The target is a response regulatory domain-containing protein from Paenibacillus.

Target sequence: MNILIIDDDFIIKGGVKRTLMKNFPDLNVYEASSTKEALVIMEVDHMDIILTDIIMPGMDGMTFIETYRNRFLDTQWIVMTGLSGNIYLRKAMQLGVKDYLLKPFSKSELSETISKLINSTESSN

Starting minibinder: MPFDFPNLSREQLEEITRLFEEFIGQGLSSEEIFQRILEELPDISEDDDAYDDLLWFLWQLIVEYRQ

Predicted complex (target, then binder):
Amino acid sequence: MNILIIDDDFIIKGGVKRTLMKNFPDLNVYEASSTKEALVIMEVDHMDIILTDIIMPGMDGMTFIETYRNRFLDTQWIVMTGLSGNIYLRKAMQLGVKDYLLKPFSKSELSETISKLINSTESSN
Amino acid sequence: MPFDFPNLSREQLEEITRLFEEFIGQGLSSEEIFQRILEELPDISEDDDAYDDLLWFLWQLIVEYRQ
Repeated sequence: MNILIIDDDFIIKGGVKRTLMKNFPDLNVYEASSTKEALVIMEVDHMDIILTDIIMPGMDGMTFIETYRNRFLDTQWIVMTGLSGNIYLRKAMQLGVKDYLLKPFSKSELSETISKLINSTESSN
Repeated sequence: MPFDFPNLSREQLEEITRLFEEFIGQGLSSEEIFQRILEELPDISEDDDAYDDLLWFLWQLIVEYRQ
């Protein structure tokens, strides 16, 4: 199972990656600093989960989701957003985003969100 | 306790905060700030839970600064 973290911030990508690798050792964790870098990864490997920031330089995460969600079917999208981004959260949920994380979030909040999504997928029987 | 940093001492948290305020005011990138702070805390290795606490605490500071 592959997860892609999209954020231009080195710190949160590092923290999220390390936490996911420790708590979900069977999860393959990828990272990208931009939507352009993310697309390169997504074209090569299937991402089961994308965790993306909404607010980024260049193409924002909302435009990215809207543009590419129908091209990468069977991918579950989770957005990371601050308080100023909550207006965009309603639109993201309308586009079929699976869940969200409100910044700042903790290690435990991250792990619970990812665990819930993984468990719902595995229990499809 | 979603924002608990049990592997960093009170003195370490205070020093991280002081260094963050100095470096963010200089316009350093988050990566540069992290590396500079890590150099000031030489007892933290990549294998330590304190390394994770540093990443998450520093990120919290950055989010609060940008808001």

Every structure and binding outcome here is computed, and nothing has been measured.

Our first candidate makes one change, D48→S, in the binder's fourth helix, where the aspartate only grazes the target's R18. It is predicted to bind better. The serine lightly brushes target R18 and K22, which hardly explains the gain. This design becomes the incumbent, the one each new candidate is built on and compared with until something outdoes it.

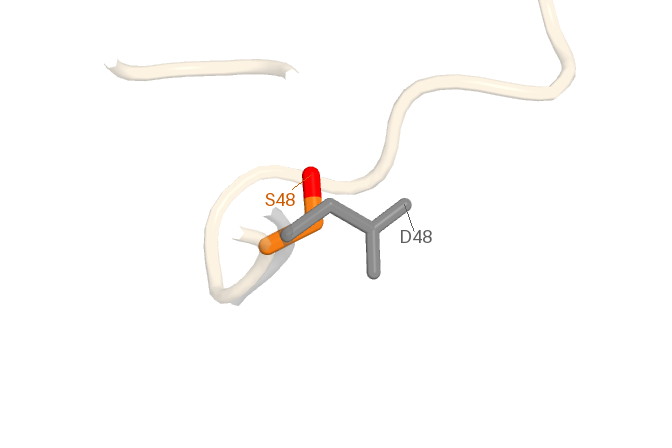
D48→S is shown with the old side chain gray and the new one orange; target residues, blue in close-ups, are too distant to appear here. Here and below, any dashes link polar atoms that lie close in one sampled model; a bond that most other predictions lack is treated as absent in the text.

Next is Y51→E, in the same helix, replacing a ring that rests against the target's R18. The change is predicted to be very harmful. Glutamate forms a salt bridge with that arginine, but binder E46 loses its backbone hydrogen bond to it, and binder Q67 leaves target L83. In this setting, the new charge pair apparently cannot repay those losses.

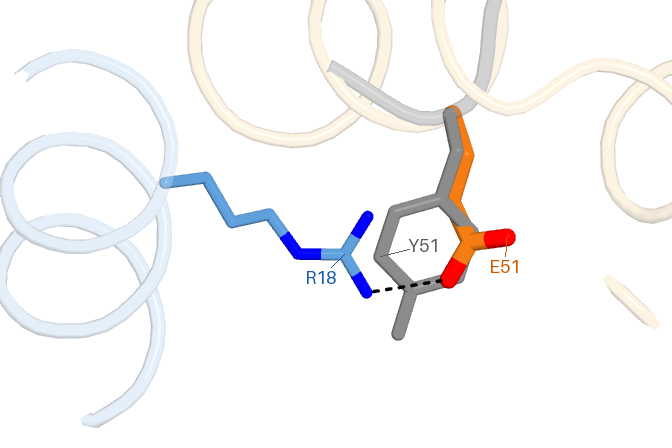
Y51→E is shown beside the target's R18.

Now we combine E31→I, D47→Q and L58→H. E31, in the binder's second helix, lies against target F10, while loop residue D47 skims target R18 and fourth-helix L58 skims target I11. This candidate is predicted to bind far worse. Histidine settles against I11, but isoleucine makes only glancing contact. Binder F34 also loses target F10, W59 loses target I11, and R66 loses its salt bridge to target D9. The damage seems spread across the patch, with no single change clearly responsible.

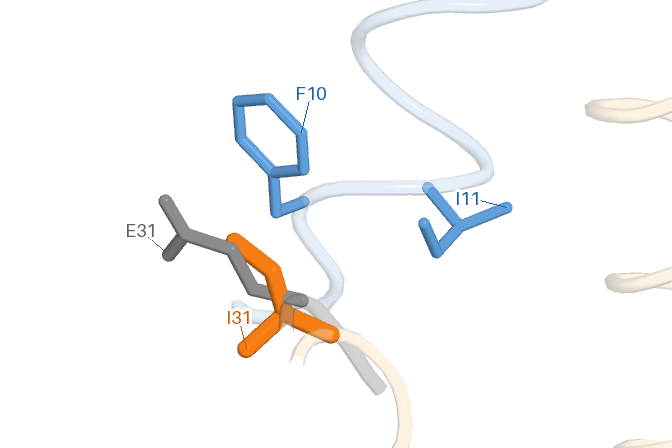
E31→I appears with target residues F10 and I11.

Take S30→E with E31→F, both in the second helix. The serine sits at the edge of target D9, F10 and I11, and the glutamate leans on F10. The pair is predicted to be harmful. Phenylalanine keeps the F10 contact, but the new E30 comes close to the negative D9, and binder R66 and W59 lose their holds on D9 and I11, respectively. Charge repulsion is a plausible contributor.

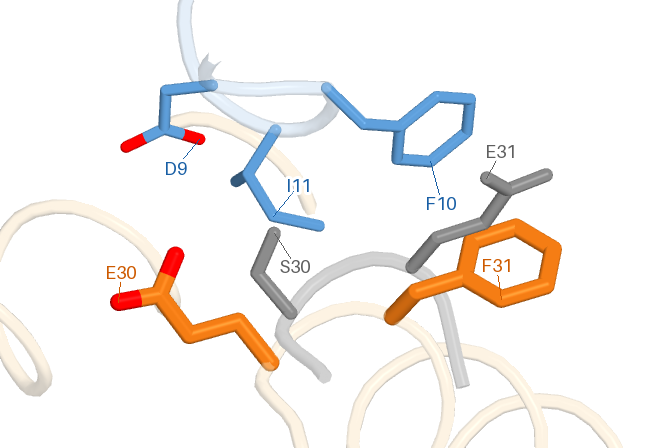
S30→E and E31→F are drawn with the target's D9, F10 and I11.

The next candidate carries Q35→Y and W56→S. Q35, in the second helix, just reaches target F10. W56, in the fourth, nestles among target I12, G15, V16, F105, S106, K107 and L110, hydrogen bonding to T19 and the G15 backbone. It is predicted to bind far worse, and no reliable bound arrangement emerges. Serine probably cannot fill the space that tryptophan leaves, although the two changes are not separated.

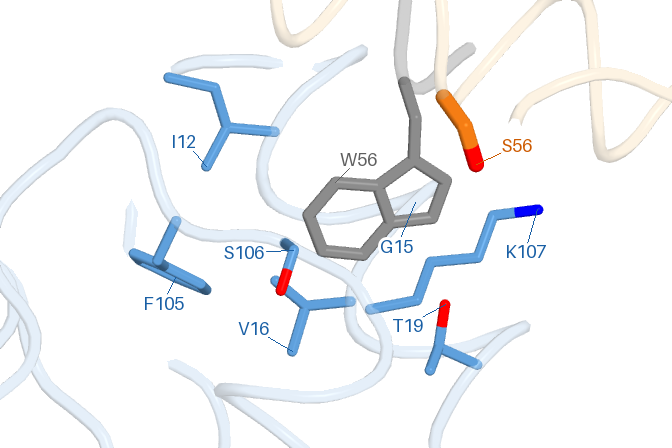
W56→S is shown among target I12, G15, V16, T19, F105, S106 and K107.

What about Y51→W with V63→W? The tyrosine lies along the target's R18, and the valine, farther down the fourth helix, meets K103 and P104 in a target loop. Together they are predicted to be very harmful. Both tryptophans keep those partners, W63 adds target G82, and binder D47 gains a salt bridge to R18. Yet binder E46 loses its bond to R18, and Q67 loses target L83, suggesting that the extra bulk displaces neighbors.

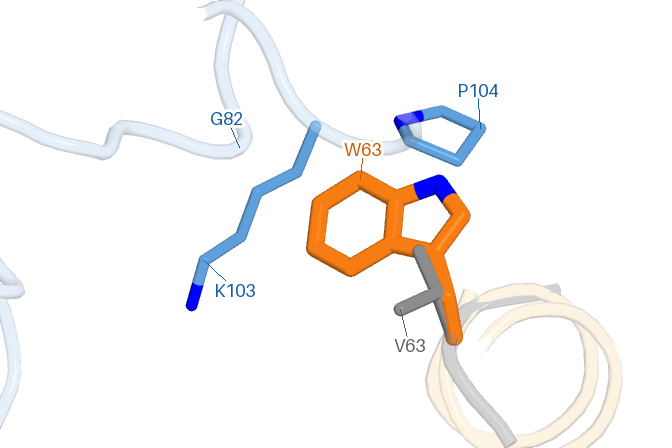
V63→W appears beside target G82, K103 and P104.

Next come S30→L, E46→W and D53→T. S30 borders target residues D9 to I11, E46 in the third helix makes its backbone hydrogen bond to target R18, and D53 in the fourth forms a salt bridge with target K107. The candidate is predicted to bind far worse. It cannot be placed on the target with confidence, so the missing charge and the two larger side chains all remain suspects.

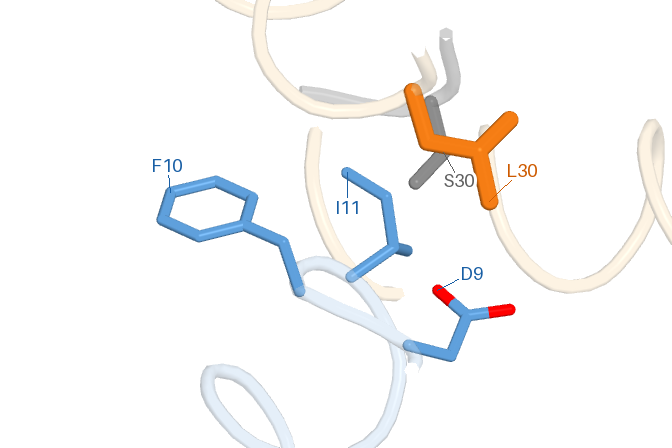
S30→L is shown near the target's D9, F10 and I11.

Consider S48→T with L55→R. The serine brushes target R18 and K22, while the leucine, midway along the fourth helix, covers target I11 and G15. This combination is predicted to bind worse. Arginine adds target G14 and hydrogen bonds to the backbone of F10 and I11, while threonine grazes only R18. Binder D52 trades target K22 for K107, and binder E46 and R66 lose their polar links. The new bonds may come at the expense of established ones.

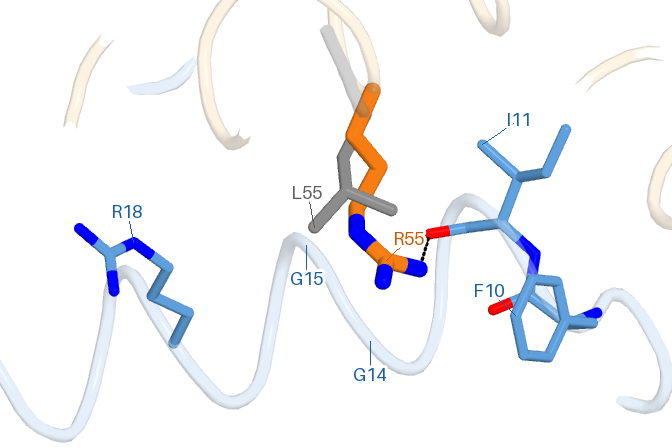
L55→R is drawn with target F10, I11, G14, G15 and R18.

Back in the second helix, we have E31→M and F34→I. Both original residues touch the target's F10, and F34 also touches I11. These changes are predicted to be very harmful, leaving no trustworthy model of the complex. A branched isoleucine may be a poor substitute for a broad ring on this hydrophobic patch, though methionine could share the blame.

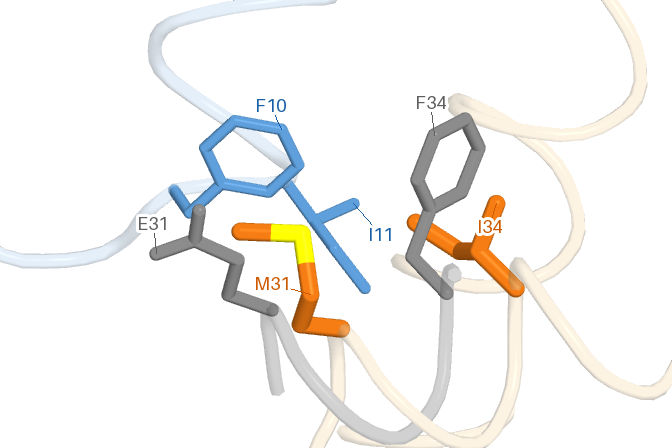
F34→I and E31→M appear with target F10 and I11.

Now L55→Y comes with Q67→V. The leucine contacts target I11 and G15, and the glutamine at the binder's tail contacts target L83. The candidate is predicted to bind worse. Tyrosine extends to target G14 and R18, and binder I62 picks up I11, but valine finds no lasting partner. Losing the tail contact may outweigh the wider coverage.

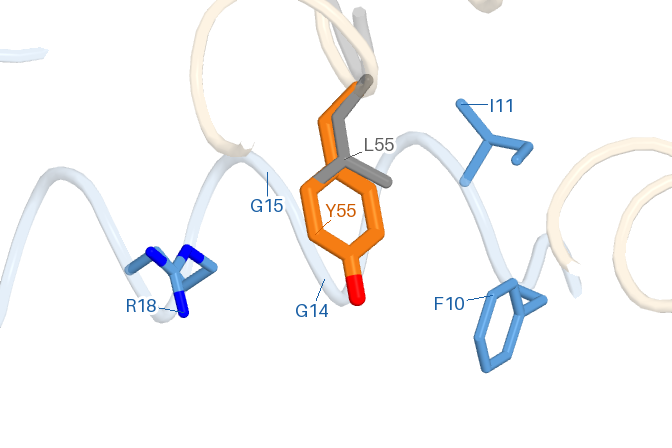
L55→Y is shown against target F10, I11, G14, G15 and R18.

The next candidate pairs Y51→E with W59→H. Y51 rests on target R18, and W59, in the fourth helix, spans target I11, I12, K103, P104 and F105. It is predicted to bind better and becomes the incumbent. Glutamate forms its salt bridge to R18, and histidine keeps I12, P104 and F105. Binder S30 now touches I11 and hydrogen bonds to target D9 and the F10 backbone, although binder E46 loses R18 and W56 loses I12.

Remember that Y51→E alone is predicted to be very harmful, so histidine makes the difference in this background. Perhaps its smaller ring lets the second helix settle closer.

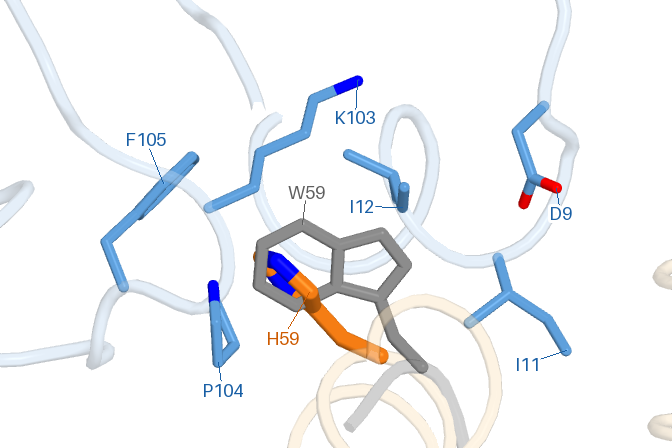
W59→H is drawn among target D9, I11, I12, K103, P104 and F105.

On that incumbent we try P2→K, Q35→Y and L55→Y. Neither P2, in the binder's opening loop, nor Q35 has a persistent partner, while L55 meets target I11, G15 and R18. The set is predicted to be helpful, and all three changes carry forward. Lysine forms a salt bridge with target E109, Y35 lies against target F10, and Y55 adds target G14. Binder S48 gains a hydrogen bond to R18, while W56 loses its bond to G15.

Glycines leave a flat patch on a helix, which may suit a ring. But L55→Y also appears in an earlier losing pair, so we cannot single it out for credit.

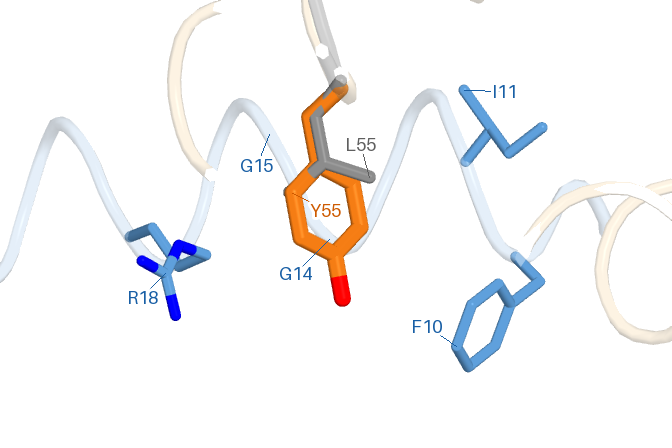
L55→Y appears with the target's F10, I11, G14, G15 and R18.

Here is a single change, H59→D, where the histidine touches target I12, P104 and F105. It is predicted to be harmful. Aspartate keeps only I12 and sits near the target's D9. Binder S30 loses its bond to the target's F10 backbone and V63 loses target K103, despite gains at binder K2 and W56. Repulsion from D9 and the missing ring are likely causes.

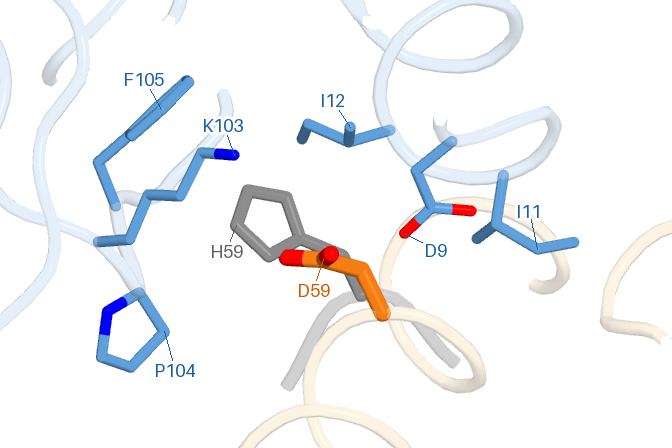
H59→D is shown with target D9, I11, I12, K103, P104 and F105.

We turn to W56→D and I62→V. The tryptophan fills the space between the target's G15, V16 and T19 on one side and F105, S106, K107 and L110 on the other; the isoleucine touches target I11. This candidate is predicted to bind worse. Aspartate engages only K107, including a salt bridge and a backbone hydrogen bond, and valine merely skims target D9 and I11. New contacts from binder D52, H59 and Q60 apparently cannot replace the lost hydrophobic packing.

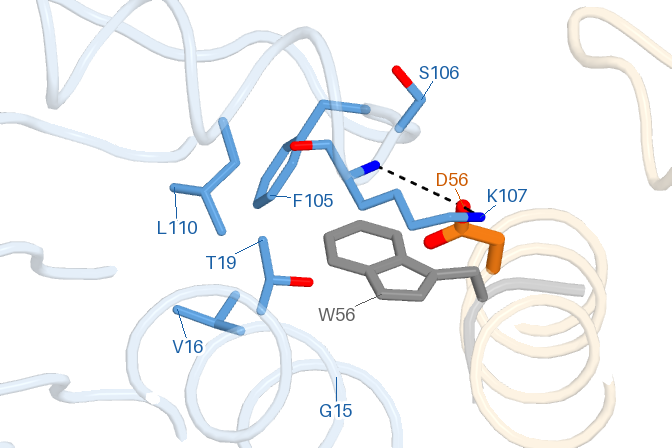
W56→D is drawn among target G15, V16, T19, F105, S106, K107 and L110.

Now take E31→D, F34→N and Y55→T. E31 and F34 lie against target F10, F34 also meets I11, and Y55 stretches from target I11 across G14 and G15 to R18. The trio is predicted to be very harmful. Aspartate keeps F10, but N34 and binder Y35 lose it. Threonine holds I11 and hydrogen bonds to R18, leaving the glycines uncovered. Small polar side chains probably cover this surface too poorly.

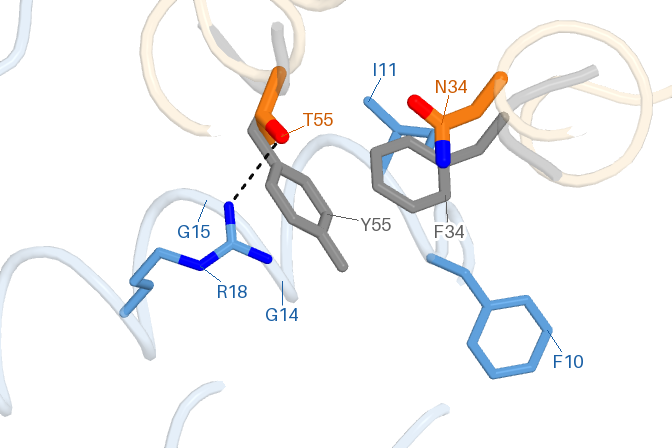
Y55→T and F34→N appear with target F10, I11, G14, G15 and R18.

Next, L58→Y replaces a leucine that now sits against the target's I11. The result is predicted to bind worse. Tyrosine keeps I11, and binder H59 and I62 gain contacts, but binder S30 loses target I11 and its bond to the F10 backbone, and E31 leaves F10. The larger ring may be nudging the second helix away.

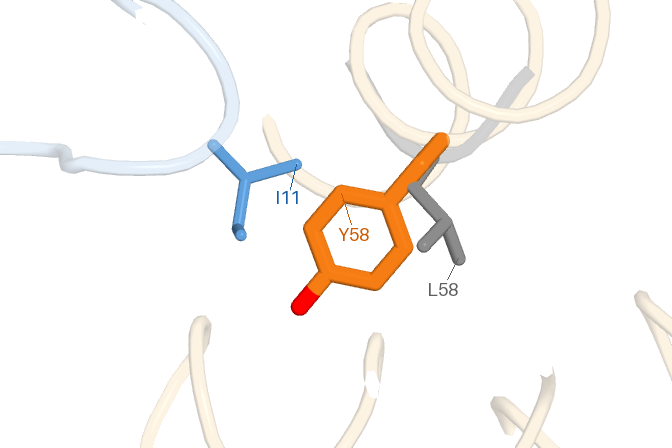
L58→Y is shown beside target I11.

With H59→R, we revisit the histidine facing target I12, P104 and F105. This change is predicted to be very harmful. Arginine touches target I11, I12 and P104 and hydrogen bonds to the F105 backbone, but binder S30 loses its hold on target D9, F10 and I11. Like the original tryptophan, a large residue reaching I11 seems to keep S30 from settling in.

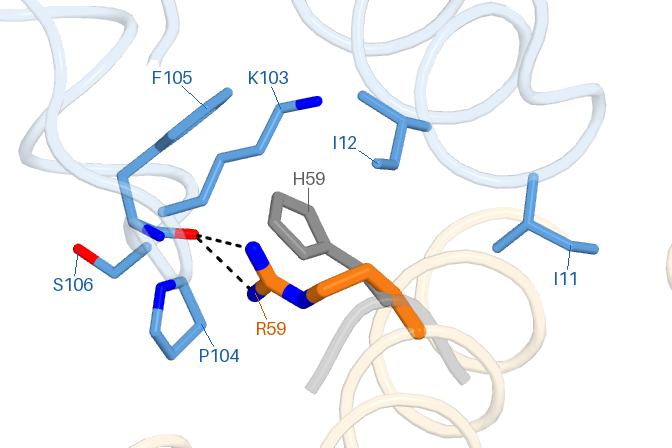
H59→R is drawn with target I11, I12, K103, P104, F105 and S106.

Another candidate combines E51→Y and V63→I. The glutamate has its salt bridge to target R18, and the valine meets target K103 and P104. The pair is predicted to be harmless, faring about the same, so the incumbent stays. Tyrosine rests on R18, and isoleucine adds target I12. Binder E46 regains its bond to R18 while S48 loses its bonds to R18 and target K22, which looks like an even trade.

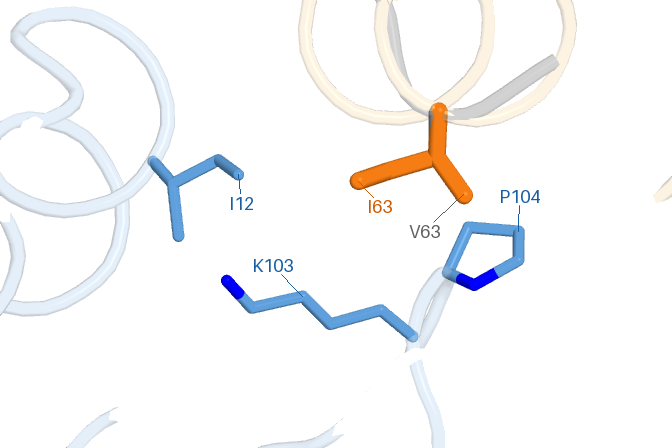
V63→I appears with target I12, K103 and P104.

Now consider F3→V, F34→V and W56→I. F3, in the opening loop, covers target P104, F105 and S106; F34 covers target F10 and I11; and W56 occupies its pocket beside target V16 and L110. This candidate is predicted to bind far worse. The binder shifts, none of the new side chains stays in contact, and binder S30, Y35 and S48 lose interactions too. Hydrophobicity alone seems insufficient without the rings' size and shape.

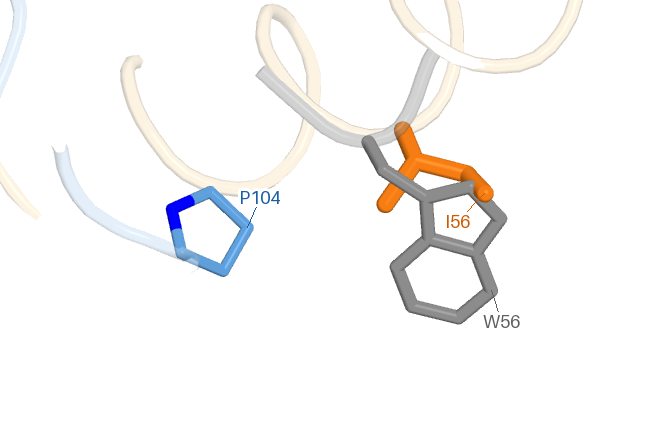
W56→I is shown near target P104, with the old binder laid onto the new pose.

The best design overall therefore carries P2→K, Q35→Y, D48→S, Y51→E, L55→Y and W59→H. It is predicted to bind far better than the start, with a confidently modelled interface.

Its sequence is: MKFDFPNLSREQLEEITRLFEEFIGQGLSSEEIFYRILEELPDISEDSDAEDDLYWFLHQLIVEYRQ

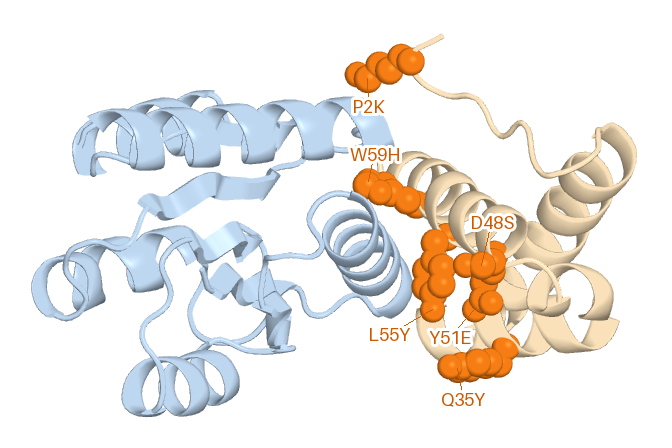
The whole final complex shows the target in pale blue, the binder in pale orange, and side chains that differ from the start as orange spheres.

So what does this target want? The predictions favor an aromatic center: binder W56 in the pocket between target V16, F105 and L110, binder F34 on target F10 and I11, and binder F3 along target P104 to S106. Tyrosines at binder positions 35 and 55 extend that coverage, although the evidence for all these rings comes from combined changes.

Around the center, they favor complementary polar groups. Binder D49, D52 and D53 face the target's basic R18, K22 and K107, while binder K2 and R66 meet target E109 and D9. Serine suits binder positions 30 and 48. Position 59 does best with a compact histidine, and alongside it, position 51 appears to accept glutamate or tyrosine.

The predictions argue against shrinking the rings at binder positions 3, 34 and 56, placing acids near the target's D9, or adding bulk at binder positions 58 and 59. A new salt bridge or hydrogen bond has to be weighed against whatever its neighbors give up.